# Side-chain changes in a minibinder against a bacterial GIY-YIG domain protein

A phenylalanine near the N terminus of the target, a bacterial GIY-YIG domain-containing protein, marked the site where a 94-residue minibinder was modelled. All structures and outcomes described here were computed, and remain plausible predictions untested by experiment.

Target sequence: MFFVYILQSVRRKRFYIGVSANVGKRLQEHNAGYTKSTKPYRPWRLIYSEAHPSKTKASKREWHLKHPAGYLEKRSIIEQYAQ

Starting binder sequence: SNPFKNSKYEVKRIDGLRIAQLSFRDKKGRPVAIRVEYDAKTGNTLERILPLPGVTKFSSLKLVVAEIRKLGKQYNLSKKAVREFIREVKKLSQ

A model of the two together, with the target as the first chain:
């Protein structure tokens, strides 16, 4: 089972979308600075994830949310779950 | 020890949400709860692991059940506690 997840920067107005089978471990890696794109905006907090039965389905969903056709839905999710 | 003495579940209905929660202590003695919320308006199931922030959305009961079993192994919960919690979670959509 794979998850599409959204992180919120604790200190900056910034969000990150990713895919992982283990969101808790992946969040720890982001906060440890192992990911170039997320390192400057640490610390990160998980605000939302959604479960998918396969990596392929989760990756298609991630792609949709990261591209213009999915921006309104991404914004709606962020508005609902941002802290 | 009896896993039901060290874990509690509750069922609530609040504004169209049906909620089942399993509360327990982790290996370090910290309070943890697995909370499942069914939204009858959308058909979506949400899972929270308290006190951690964030929410997980599930579009099928099969995926929720699989995740609860995984969490049961992760927190070393008894098979009986996990089975009974899954039974209550399945009732949320009925």
């Amino acid at each position: 089972m794979f998850f599409v997840y959204i992180l919120q920067s604790v200190r900056r107005k910034r969000f990150y979308i990713g895919v992982s089978a283990n969101v808790g471990k992946r969040l720890q890696e982001h906060n440890a600075g192992y990911t170039k794109s997320t390192k400057p905006y640490r610390p990160w907090r998980l605000i939302y994830s959604e479960a998918h039965p396969s990596k392929t389905k989760a990756s298609k969903r991630e792609w949709h949310l990261k591209h213009p056709a999915g921006y309104l839905e991404k914004r709606s999710i962020i508005e609902q779950y941002a802290q | 020890s009896n896993p039901f003495k060290n874990s509690k579940y509750e069922v609530k209905r609040i504004d169209g949400l049906r909620i089942a929660q399993l509360s327990f202590r982790d290996k370090k003695g910290r309070p943890v709860a697995i909370r499942v919320e069914y939204d009858a308006k959308t058909g979506n199931t949400l899972e929270r692991i308290l006190p951690l922030p964030g929410v997980t959305k599930f579009s099928s009961l099969k995926l929720v059940v699989a995740e609860i079993r995984k969490l049961g192994k992760q927190y070393n919960l008894s098979k009986k506690a996990v089975r009974e919690f899954i039974r209550e979670v399945k009732k949320l959509s009925q």

In the starting model, the binder's fifth strand (Val55 to Phe58) paired through backbone hydrogen bonds with target Ser49 and Ala51, with binder Thr56 and Phe58 against target Phe3. From the binder's helix, Leu63 and Glu67 reached target Met1.

## Step 1: E67D

Binder Glu67, in the helix, rested against target Met1. With E67D, predicted binding deteriorated sharply versus the starting design, which remained the current lead. The variant could not be placed reliably on the target. Aspartate keeps the charge but is a methylene shorter, so reach toward the methionine or helix stability may have suffered.

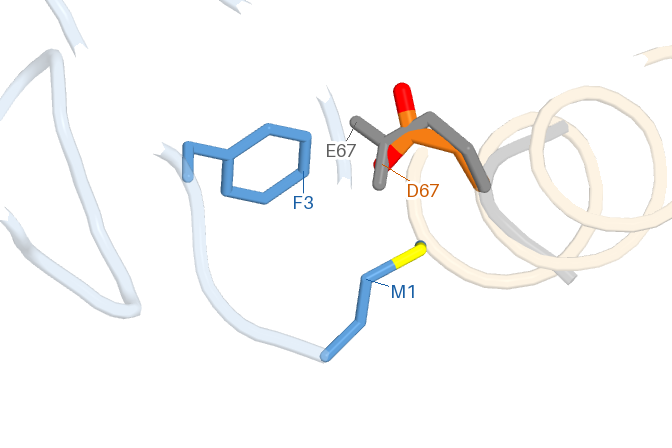
E67D overlaid on the earlier pose, with the old side chain in gray, the new one in orange, and target Met1 and Phe3 in blue. Here and below, any dashes link polar atoms that lie close in one sampled model; the discussion ignores those that don't recur across predictions.

## Step 2: E47M

Binder Glu47, in the fourth strand, had no stable contact with the target. Introducing E47M gave a large improvement in predicted binding, and the variant became the current lead. Met47 also made no lasting contact, and binder Phe58 lost its packing against target Met1. The contacts did not explain the gain; methionine may have suited the binder's own fold better.

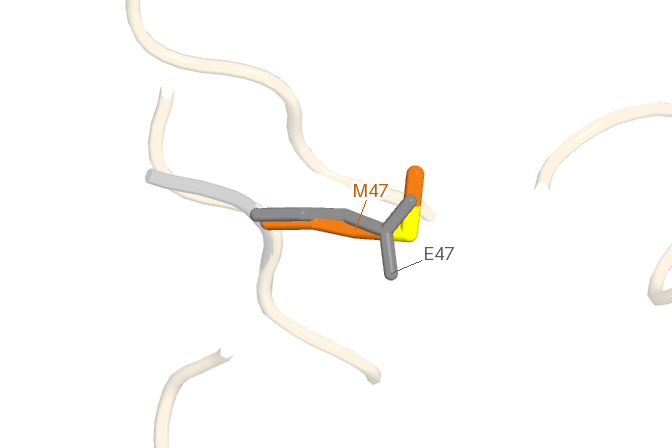
E47M, with no target residue close enough to draw.

## Step 3: K70Y

Binder Lys70, in the helix, hydrogen-bonded to the backbone of target Ala21. If K70Y were made, the prediction indicated, binding would be compromised, so it was not kept. The tyrosine lacked that bond and only grazed target Asn22. Its bulky, rigid ring may have fitted poorly at this edge of the site.

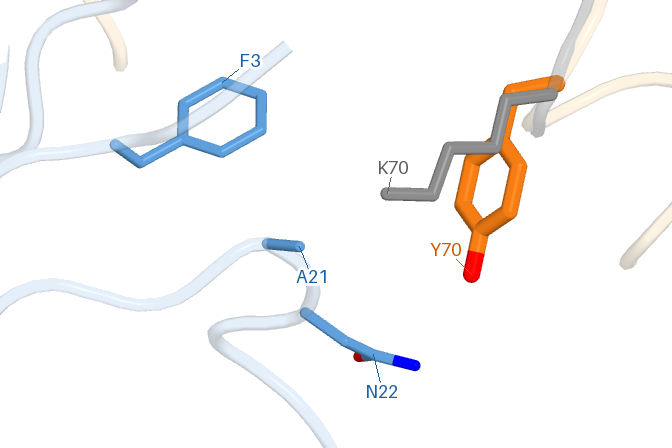
K70Y with target Phe3, Ala21 and Asn22.

## Step 4: L46H/F58Y/L63K

Binder Leu46, in the fourth strand, brushed target Tyr81; binder Phe58 lay against target Phe3 and Ala51; and binder Leu63 met target Met1, Ala51 and Pro53. What L46H/F58Y/L63K did to predicted binding was reduce it greatly, and the current lead stood. No dependable pose emerged. Polar groups probably suited this nonpolar patch badly, although no single change could be blamed.

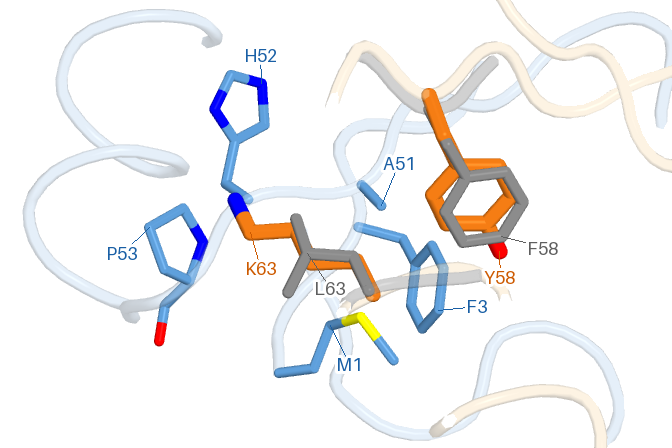
L63K and F58Y overlaid on the earlier pose, with target Met1, Phe3, Ala51, His52 and Pro53.

## Step 5: V55Y

Binder Val55 formed backbone hydrogen bonds with target Ile47 and Ser49 and nestled against target Tyr48 and Tyr81. Taken on its own, V55Y appeared to disfavor modelled binding strongly and was dropped. The binder's placement became uncertain. A large ring may have crowded the target's tyrosines and prevented the strands from pairing.

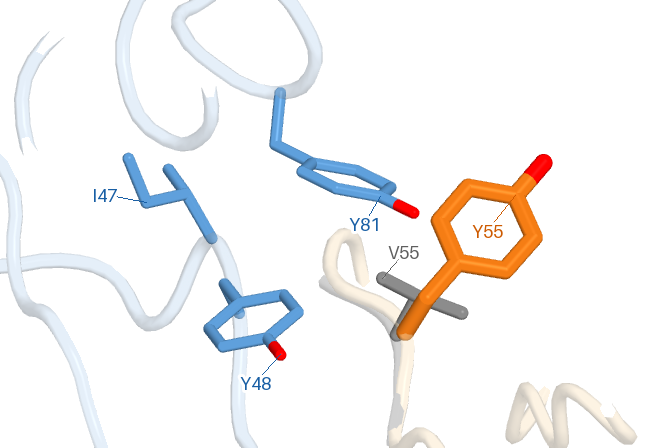
V55Y with target Ile47, Tyr48 and Tyr81.

## Step 6: F58W

Binder Phe58, at the end of the pairing strand, contacted target Phe3 and Ala51. The binder bearing F58W fell far short of the current lead in predicted binding and was set aside. It had no well-defined position on the target. Tryptophan is also aromatic, so its greater size or different shape was the likely problem.

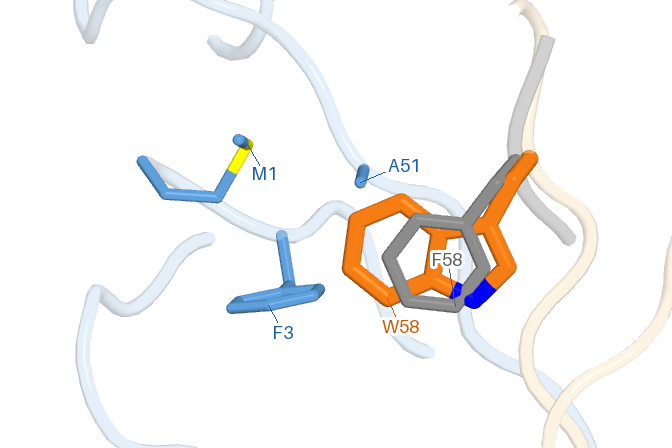
F58W with target Met1, Phe3 and Ala51.

## Step 7: K57F/F58H/E67Q

Binder Lys57 paired with the backbone of target Ser49 and Ala51 and lay along target Tyr48 and Glu50. Binder Phe58 touched target Phe3 and Ala51, and binder Glu67 touched target Met1. With K57F/F58H/E67Q, computed binding deteriorated severely, leaving the current lead in place. No reliable complex was obtained. Losing a positive charge near target Glu50 or making the ring at 58 more polar could have contributed, but the effects were inseparable.

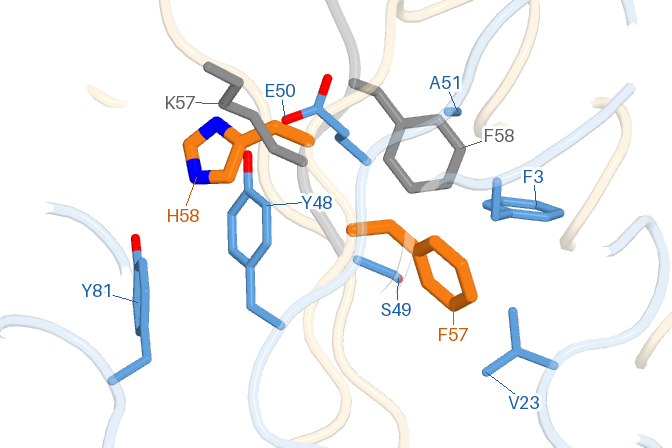
K57F and F58H overlaid on the earlier pose, with target residues including Phe3, Tyr48, Glu50 and Ala51.

## Step 8: G54V

Binder Gly54, in the loop before the pairing strand, skimmed target Leu46, Ile47 and Tyr48. Introducing G54V brought a decline in predicted binding, and it was discarded. Valine nevertheless packed against those residues, binder Pro53 gained packing and a backbone hydrogen bond with target Gln83, and binder Thr56 reached target Glu50. Strain in a loop suited to glycine may have outweighed the added contacts.

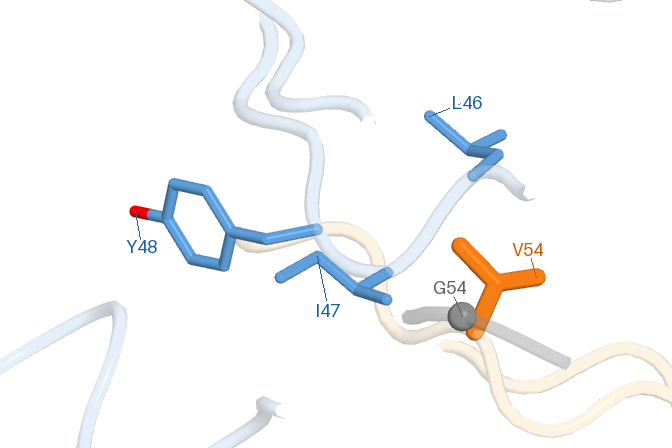
G54V with target Leu46, Ile47 and Tyr48.

## Step 9: Y38F

Binder Tyr38, in the third strand, made no persistent target contact. Were Y38F made, binding would be expected to suffer greatly, so tyrosine was retained. Phenylalanine likewise did not engage the target, leaving the loss unexplained by contacts. The hydroxyl may have supported the binder's own structure.

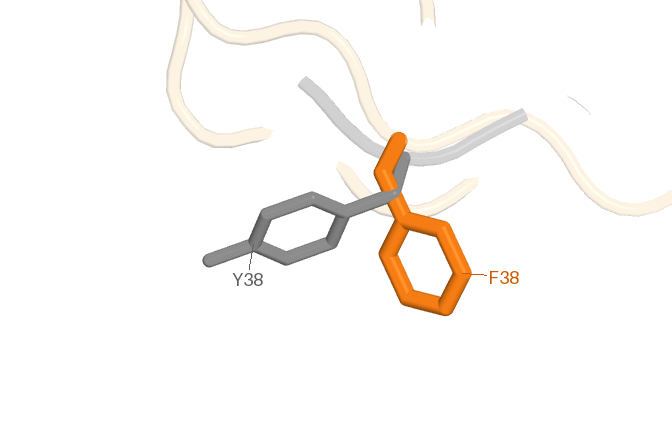
Y38F, with no target residue within drawing range.

## Step 10: L46A/F58L/L63G

Binder Leu46 lightly touched target Tyr81, while binder Phe58 and Leu63 together covered target Met1, Phe3, Ala51 and Pro53. The effect of L46A/F58L/L63G on predicted binding was a steep reduction, and the current lead was kept. The variant found no convincing pose. Smaller side chains presumably removed hydrophobic packing, and glycine may have loosened the helix, though neither effect was isolated.

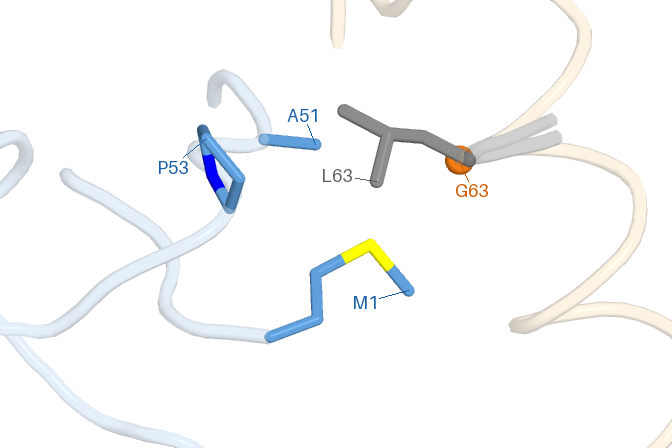
L63G overlaid on the earlier pose, with target Met1, Ala51 and Pro53.

## Step 11: E37S

Binder Glu37, in the third strand, had no regular partner on the target. By itself, E37S appeared to favor modelled binding, and it joined E47M in the current lead. Serine had no such partner either, so the benefit was probably indirect, perhaps from removing a charge from the binder's sheet.

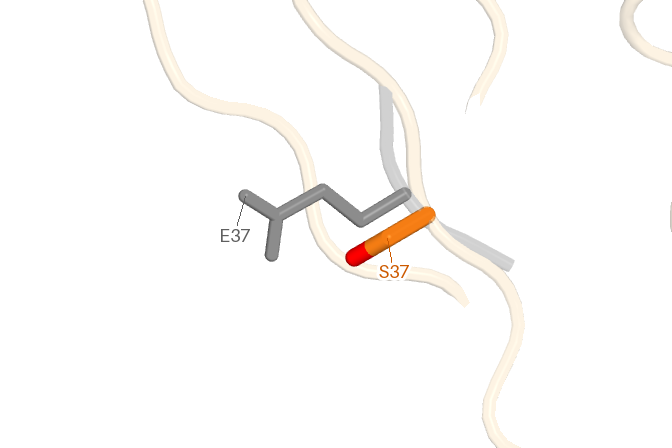
E37S, with no target residue near enough to show.

## Step 12: K70Q

Binder Lys70 still donated a hydrogen bond to the backbone of target Ala21. The binder bearing K70Q performed much like the current lead in predicted binding and was not adopted. Glutamine held no stable target contact, which suggested that the hydrogen bond contributed little.

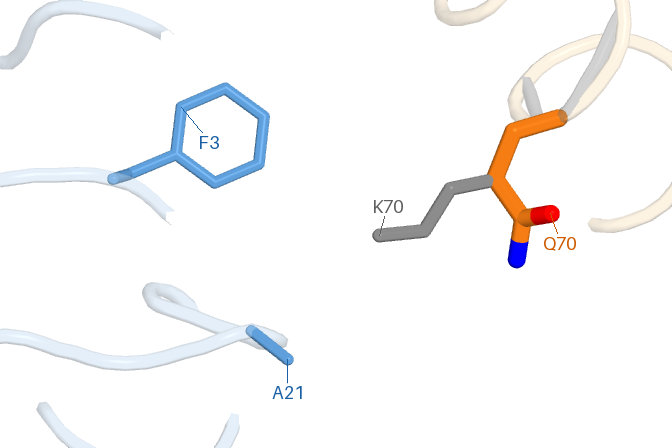
K70Q with target Phe3 and Ala21.

## Step 13: P3K/A40P/T45F

Binder Pro3 and Ala40, in loops, and Thr45, in the fourth strand, all lacked sustained target contact. With P3K/A40P/T45F, predicted binding improved, and this variant became the current lead. The new residues also stayed off the interface, but binder Phe58 regained target Met1 while binder Leu63 lost target Ala51. A small adjustment of the fold was a possible cause, attributable to no one change.

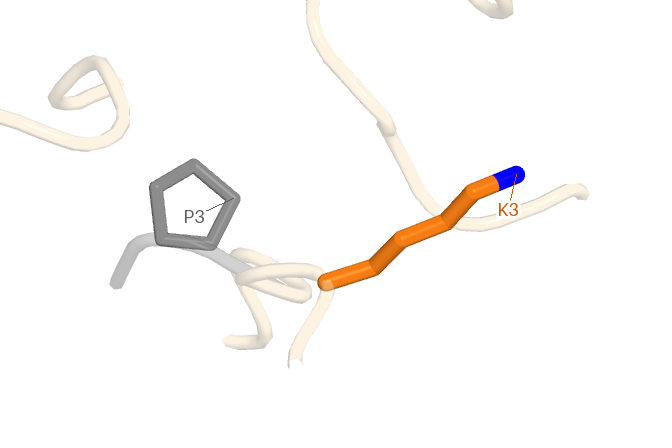
P3K, with the earlier binder overlaid on the variant's pose and no target residue close enough to draw.

## Step 14: L46D/K57E/L63Q

Binder Leu46 grazed target Tyr81, and binder Leu63 sat against target Met1 and Pro53. Binder Lys57 paired with target Ser49 and Ala51 and lay on target Glu50, near the like charge of target Arg61. If L46D/K57E/L63Q were made, binding was predicted to be badly compromised, so the set was rejected. No trustworthy pose remained. Any attraction to Arg61 may have been outweighed by repulsion from Glu50 or by loss of the leucines.

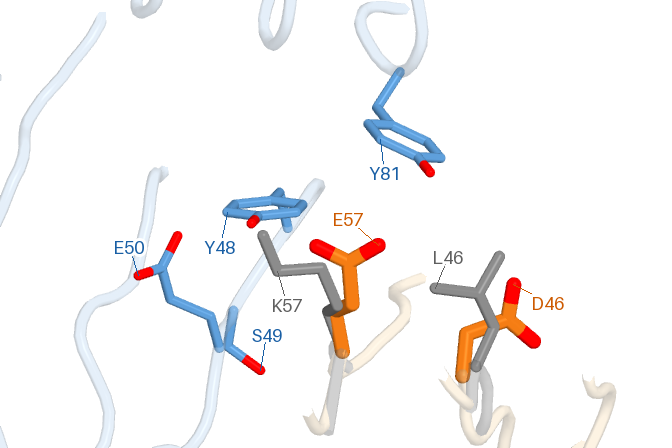
K57E and L46D overlaid on the earlier pose, with target Tyr48, Ser49, Glu50 and Tyr81.

## Step 15: S1D/T56I/K70Q

Binder Thr56 packed against target Phe3 and Ser49 and hydrogen-bonded to the latter. Binder Ser1 had no consistent contact, and binder Lys70 now only brushed target Phe3 and Ala21. What S1D/T56I/K70Q did to computed binding was reduce it, and the current lead stayed.

Ile56 kept only target Phe3. Binder Phe58 lost target Met1 and Phe3, although binder Val55 gained a backbone hydrogen bond to target Ser49. Loss of the threonine hydroxyl was a plausible cause, but T56I was not tested alone.

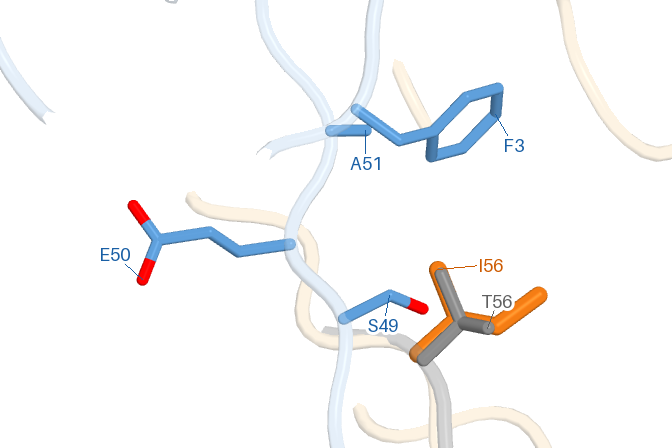
T56I with target Phe3, Ser49, Glu50 and Ala51.

## Step 16: P53A

Binder Pro53, in the loop before the pairing strand, made glancing contact with target Leu46 and Gln83. P53A did essentially nothing to predicted binding and was not carried forward. Alanine touched the same residues just as lightly, suggesting that the proline ring mattered little.

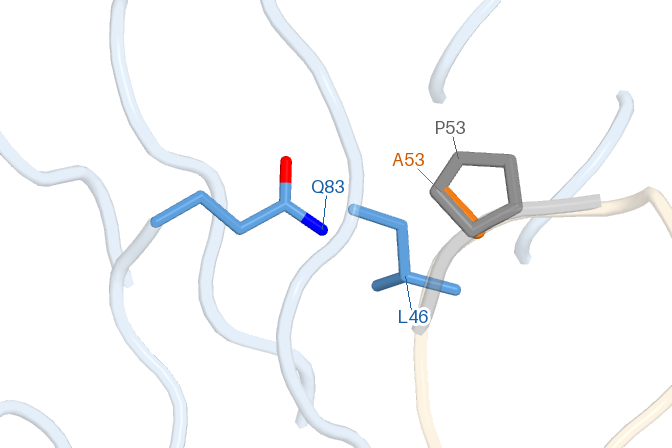
P53A with target Leu46 and Gln83.

## Step 17: L63V

Binder Leu63 extended from the helix to target Met1 and Pro53. Taken alone, L63V appeared to disfavor modelled binding strongly, so leucine stayed. Valine reached only target Met1, which binder Phe58 and Glu67 both ceased to contact. The shorter, beta-branched side chain probably failed to span the patch and unsettled its neighbors.

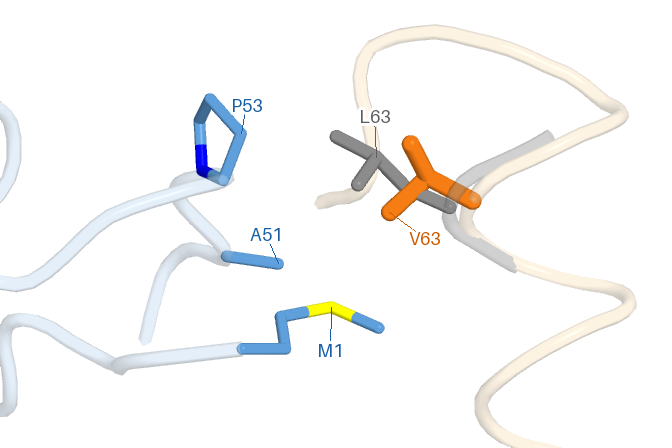
L63V with target Met1, Ala51 and Pro53.

## Step 18: V55I/K57M/F58A

Along the pairing strand, binder Val55 met target Tyr48 and Tyr81, binder Lys57 lay on target Glu50, and binder Phe58 covered target Met1, Phe3 and Ala51. The binder bearing V55I/K57M/F58A was predicted to underperform the current lead by a wide margin and was dropped. Its position on the target was unresolved. Removing the phenyl ring may have left a gap, though the other changes could also have contributed.

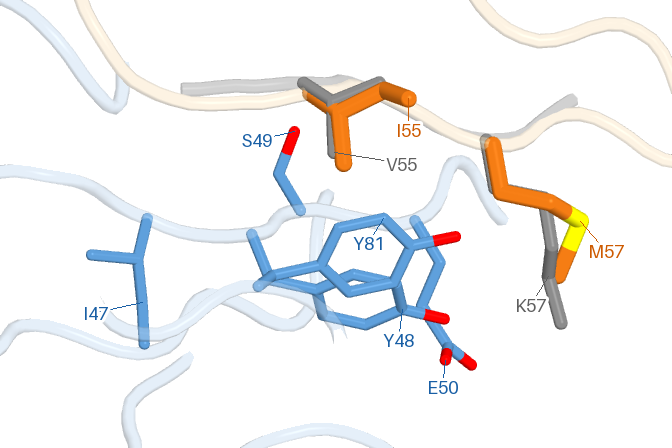
K57M and V55I with target Ile47, Tyr48, Ser49, Glu50 and Tyr81.

## Step 19: A66I

Binder Ala66, in the helix, just reached target Met1. With A66I, predicted binding held about steady, and the current lead was unchanged. Isoleucine packed against target Met1 while binder Phe58 lost that contact, so one interaction may simply have replaced another.

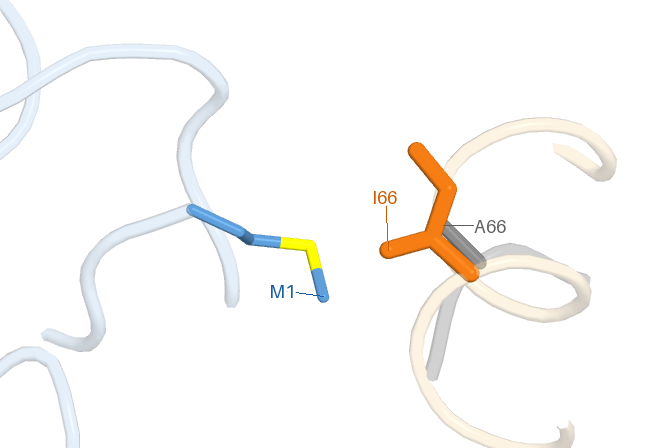
A66I with target Met1.

## The final design and what the target favors

The best design was that of step 13, carrying P3K/E37S/A40P/T45F/E47M. Its predicted binding was far better than that of the start, and its interface was modelled with confidence.

Final binder sequence: SNKFKNSKYEVKRIDGLRIAQLSFRDKKGRPVAIRVSYDPKTGNFLMRILPLPGVTKFSSLKLVVAEIRKLGKQYNLSKKAVREFIREVKKLSQ

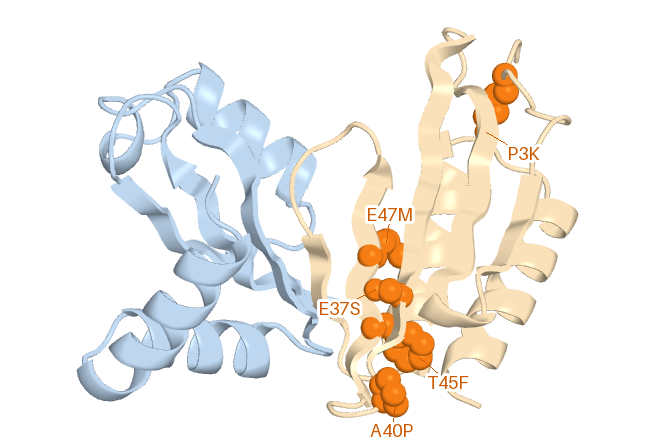
The final complex, with the target in pale blue, the binder in pale orange and side chains that differ from the start as orange spheres.

The predictions favored a binder strand paired with the backbone of target Ser49 and Ala51. Along it, they favored a compact valine at 55 against target Tyr48 and Tyr81, and phenylalanine at 58 over target Met1, Phe3 and Ala51. Binder Thr56, hydrogen-bonded to target Ser49, and binder Lys57, beside target Glu50, also seemed worth keeping, although they were changed only in combinations. In the binder's helix, the preferred side chains were leucine at 63, spanning target Met1 and Pro53, and glutamate at 67, reaching target Met1.

The predictions disfavored larger rings at binder positions 55 and 58, shorter side chains at 63 and 67, valine at 54, tyrosine at 70, loss of the Tyr38 hydroxyl, and combinations that made the hydrophobic contacts polar. Extra contacts at the rim brought no predicted benefit. Every predicted gain came from keeping the interface residues and changing positions that did not steadily touch the target.